Nanobody variants against the phosphocarrier protein HPr

The surface that this nanobody covered on its target, the phosphocarrier protein HPr, was mostly helical. On one side, a histidine and an arginine sat around the start of a helix; on the other, a second helix displayed a hydrophobic patch of isoleucine and methionine side chains. All structures here were generated by a model, and all binding effects were predicted from them rather than measured.

The target sequence: MKTVEYTIQDPVGIHARPASKLVQALSKFKSKIILEFDGKTANAKSIINLMSLGVTGGSKVTFKIEGEDEEELSNSILQILGDFGL

The starting nanobody: QVQLQESGGGLVQPGGSLRLSCAASGFNDNILAMSWVRQAPGEGREWVSSITIDADAAYYDDSVKGRFTIARDNVKNTLYLLMDSLKSDDTAVYYCTTLETKMYTRRSTIVWGQGTQVTVSS

Residues were numbered sequentially along each chain, not by an antibody scheme. At the start, the binder's L32 and R106 lay against the target's V12, H15, A16 and R17, while its S35, L99 and I110 covered the target's hydrophobic patch of I47, I48 and M51.

1. The first round made the change L99->V in the binder's CDR3, and predicted binding was weaker. Leucine had rested against the target's I47 and M51, whereas the valine variant could not be placed on the target with confidence. Valine is a carbon shorter and probably fell short of the patch. The starting design was kept.

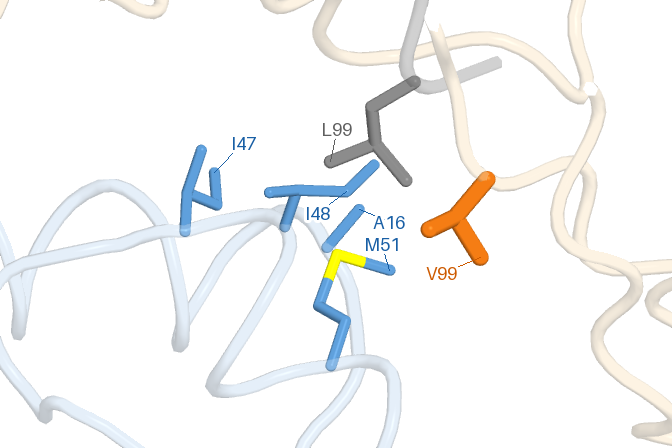
L99->V beside the target's A16, I47, I48 and M51, with the old side chain in gray, the new one in orange and target residues in blue. Throughout, dashed lines are the polar contacts of just the one model drawn; the text follows the consensus of the predictions, so the two can differ.

2. With Y59->F in CDR2, the design ranked lower than the start. The tyrosine had lain along the target's V23, Q24 and S27, and no reliable binding arrangement emerged for its replacement. Phenylalanine lacks only the hydroxyl, which suggests that a polar tip suited this partly polar stretch of helix. Y59 stayed.

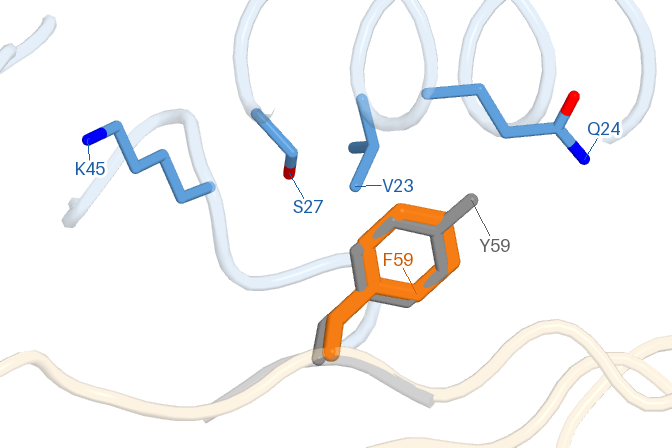
Y59->F with the target's V23, Q24, S27 and K45.

3. This round combined A33->V in CDR1 with M103->R and R106->K in CDR3, and predicted affinity was lower. A33 had grazed the target's I47, M103 had grazed its R17, and R106 had leaned on its V12 and H15. The variant's position was too uncertain to read new contacts, so no single change could be blamed, and none was kept.

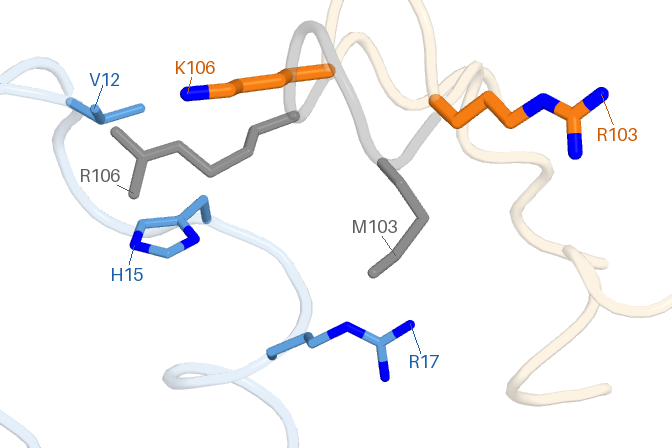
R106->K and M103->R laid onto the earlier design's pose, near the target's V12, H15 and R17.

4. Next came T101->E in CDR3, and predicted binding was far stronger. Threonine had only brushed the target's A16. Glutamate lay against H15, A16 and R17, hydrogen-bonded to H15 and to the backbone of A16 and R17, and formed a salt bridge with R17, while its own backbone also hydrogen-bonded to R17. The first turn of a helix exposes backbone NH groups, and with an arginine alongside, that makes a natural site for a carboxylate and a likely reason for the gain. The binder's S108 also gained a hydrogen bond to the backbone of the target's A16. In the framework, W47 lost contact with the target's N43 and K45, and D61 lost its hydrogen bond to N43. This became the best design so far.

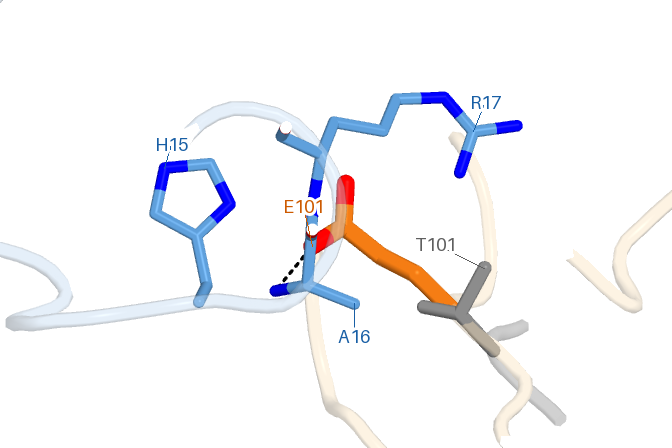
T101->E with the target's H15, A16 and R17.

5. On that background, M103->R alone left predicted binding essentially unchanged. Methionine had been resting on the target's R17, and arginine brought a second positive charge close to it. Any repulsion seemed to cost little, perhaps because both side chains are flexible and could turn toward water. The change was not adopted in this round.

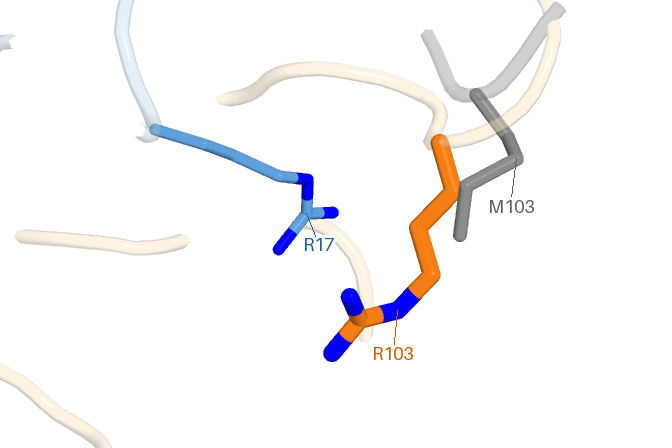
M103->R next to the target's R17.

6. Together, A55->N in CDR2 and L99->I and M103->R in CDR3 ranked higher than the best design so far. N55 just reached the target's Q24, where alanine had made no lasting contact. I99 kept the target's I47 and M51 and exchanged A16 for I48, while R103 lay against the target's R17 despite their like charges. Elsewhere, the binder's A33, V37 and R106 picked up the target's I47, I48 and P11, respectively, though Y59 left Q24 and E101 lost its salt bridge. A better fit of isoleucine to the hydrophobic patch is plausible, but that change was not isolated. All three were carried forward.

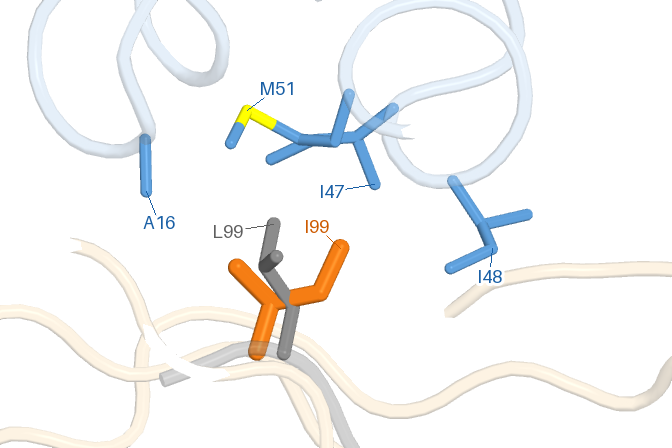
L99->I among the target's A16, I47, I48 and M51.

7. The change T52->F in CDR2 gave a design predicted to bind more tightly. Threonine had skimmed the target's S20 and Q24; the ring settled against both, and against V23 and I47 too. It probably filled space between the two helices that threonine had left open. The binder's E101 recovered its salt bridge, T97 met the target's I48, and Y59 shifted from V23 to Q24, while A33 and W47 drew back from the target's I47 and I48, respectively. F52 joined the best design so far.

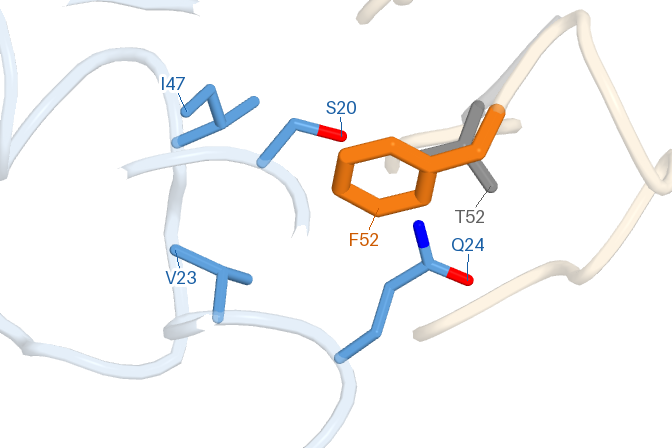
T52->F with the target's S20, V23, Q24 and I47.

8. When F52->L, E101->R and R106->Q were made together, predicted affinity was far lower. No dependable model of the complex was obtained. The changes removed the ring between the helices, the carboxylate at the helix start and the arginine that had touched the target's H15. A positive charge at position 101, facing the target's R17 and backbone NH groups, was a likely problem, though its share could not be separated. The variant was set aside.

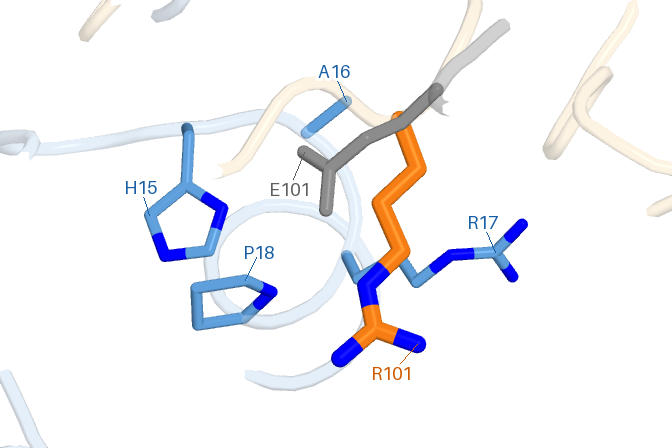
E101->R laid onto the earlier design's pose, with the target's H15, A16, R17 and P18.

9. A33->R in CDR1 ranked far lower and was dropped. Alanine had sat just at the reach of the target's I47, and with arginine the binder had no well-defined placement. A long, charged side chain probably found neither room nor a partner beside the hydrophobic patch.

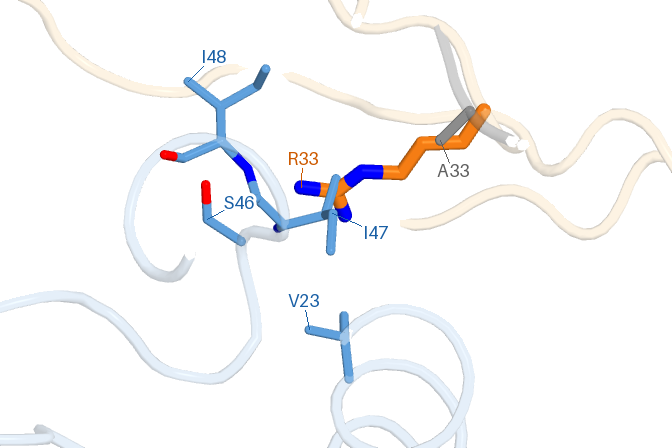
A33->R laid onto the earlier design's pose, near the target's V23, S46, I47 and I48.

10. With T97->M, I99->R and R106->L, all in CDR3, predicted binding was greatly reduced. T97 had touched the target's I48, I99 its I47, I48 and M51, and R106 its H15. The new contacts could not be established. Burying a charge in the middle of the patch would be expected to cost a good deal, although the other two changes may have contributed. None was retained.

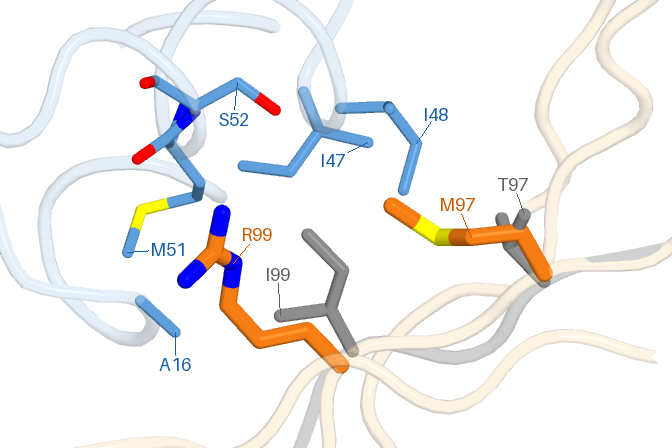
I99->R and T97->M laid onto the earlier design's pose, with the target's A16, I47, I48, M51 and S52.

11. After S50->W in CDR2, the nanobody was predicted to bind far more weakly. Serine had lightly touched the target's I47, while tryptophan lay against S46. The binder's S35, V37 and T97 all lost the target's I48, and although W47 and I110 took up contact with it and R106 reached the target's V12, this did not compensate. The bulky ring seems to have shifted how I48 sat against the binder. S50 remained.

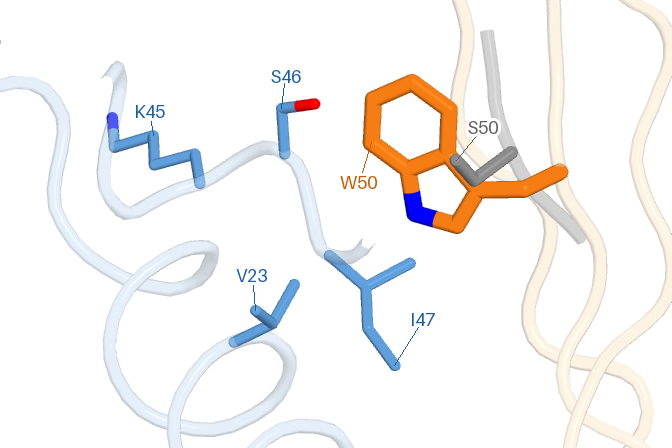
S50->W with the target's V23, K45, S46 and I47.

12. S108->T in CDR3 ranked about level with the best design so far. Threonine preserved the hydrogen bond to the backbone of the target's A16 and added contact with A16 and M51. The hydroxyl common to both residues may have been what mattered, since the extra contact brought no clear benefit. Serine was kept.

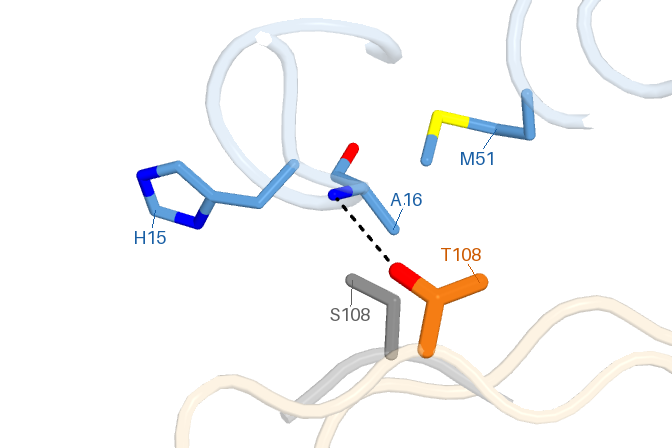
S108->T beside the target's H15, A16 and M51.

13. This round joined A57->Y in CDR2 to T97->Y and E101->D in CDR3, and predicted binding was much weaker. Y57 lay against the target's Q24, which alanine had only grazed, and hydrogen-bonded to S27; Y97 still touched the target's I48. D101 retained the salt bridge with the target's R17 but lost the hydrogen bonds to H15 and the helix backbone. The binder's N30 lost its bond to R17, V37 left I48, and Y59 moved from the target's Q24 to V23 and K45. Aspartate was probably too short to cap the helix, though the two tyrosines could also have disturbed the fit. All three changes were discarded.

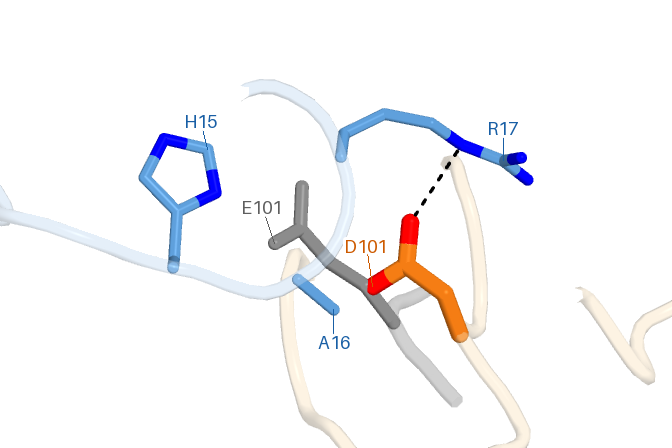
E101->D with the target's H15, A16 and R17.

14. Predicted affinity stayed about the same with R103->F in CDR3. Phenylalanine lay against the target's R17 as arginine had, without the like charge. Since methionine, arginine and phenylalanine fared similarly in direct comparisons, this position appeared tolerant. R103 stayed in place.

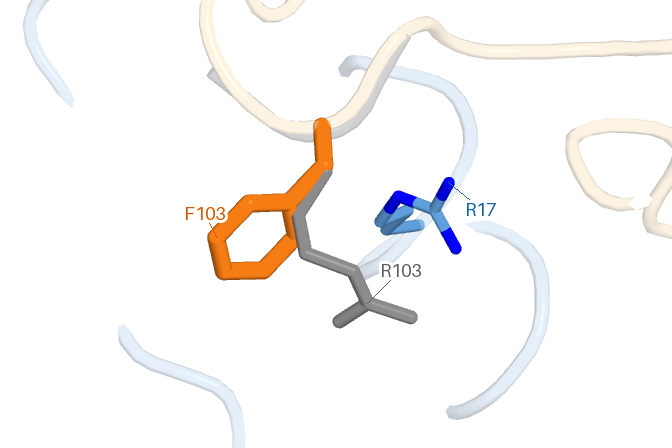
R103->F next to the target's R17.

15. N30->Q in CDR1 made little difference to predicted binding. Asparagine had hydrogen-bonded to the target's R17, whereas glutamine made no consistent contact. The binder's E101 also eased away from the target's A16, and R103 from R17. The lost bond was apparently worth little, as is common when water can substitute. N30 was retained.

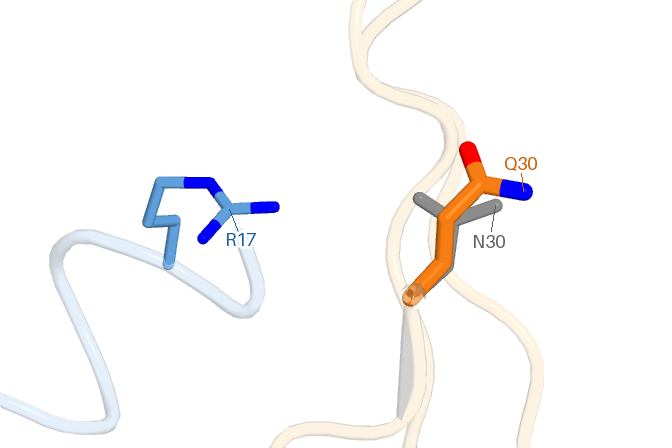
N30->Q near the target's R17.

16. The CDR3 changes T97->M, I99->M and S108->L together ranked far lower. The old residues had covered the target's I47, I48 and M51 and hydrogen-bonded to the backbone of its A16; how the variant would sit was unclear. Leucine's side chain cannot make that bond, and flexible methionines may have fitted the patch less well than compact, branched residues, but these effects were not separated. The best design so far stood.

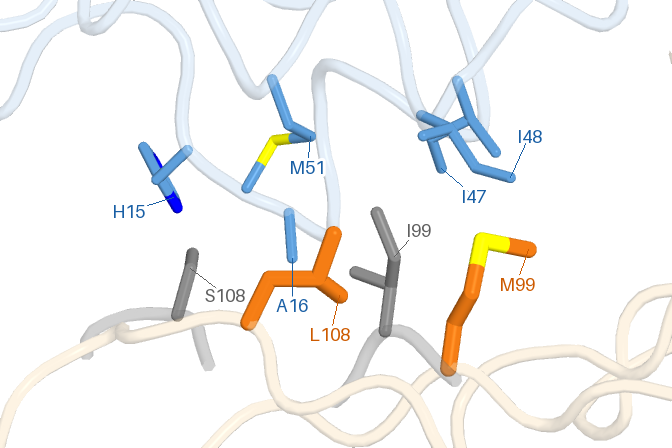
I99->M and S108->L with the target's H15, A16, I47, I48 and M51.

17. With S35->R in CDR1, predicted affinity was much lower. The small serine had sat directly against the target's I48, and the arginine variant yielded no trustworthy complex. As at position 33, bulk and charge next to the hydrophobic patch were the probable cause. The change was not kept.

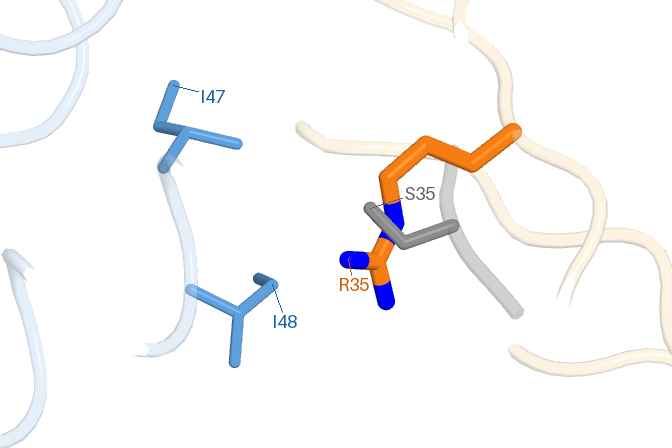
S35->R beside the target's I47 and I48.

The best design overall was the one from round 7, carrying T52->F, A55->N, L99->I, T101->E and M103->R. It ranked far higher than the start, and its interface, which included a hydrogen bond from the binder's N55 to the target's Q24, was modelled with confidence.

Its sequence: QVQLQESGGGLVQPGGSLRLSCAASGFNDNILAMSWVRQAPGEGREWVSSIFIDNDAAYYDDSVKGRFTIARDNVKNTLYLLMDSLKSDDTAVYYCTTIEEKRYTRRSTIVWGQGTQVTVSS

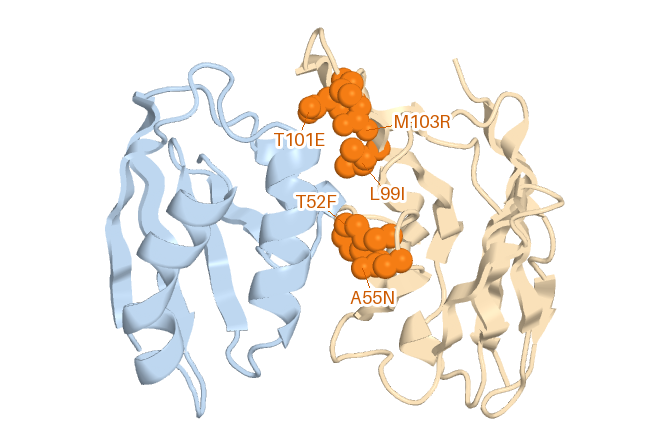
The whole final complex, with the target in pale blue, the binder in pale orange and the side chains that differ from the start as orange spheres.

The predictions favored a binder that served three parts of this target. At the helix start around the target's H15, A16 and R17, they favored glutamate at binder position 101, apparently for its reach to the backbone as well as its charge, with serine or threonine at 108 alongside. Between the helices, they favored phenylalanine at 52, with tyrosine nearby at 59. Over the target's I47, I48 and M51, they favored a branched hydrophobic side chain larger than valine at 99, isoleucine in the best design, surrounded by small residues at 33, 35 and 50. Binder positions 30 and 103 tolerated the alternatives tried singly, while 97 and 106 were only changed in combinations and remained unresolved. The predictions weighed against crowding the hydrophobic patch with arginine or tryptophan, and against combinations that shortened the glutamate at 101 or reversed its charge.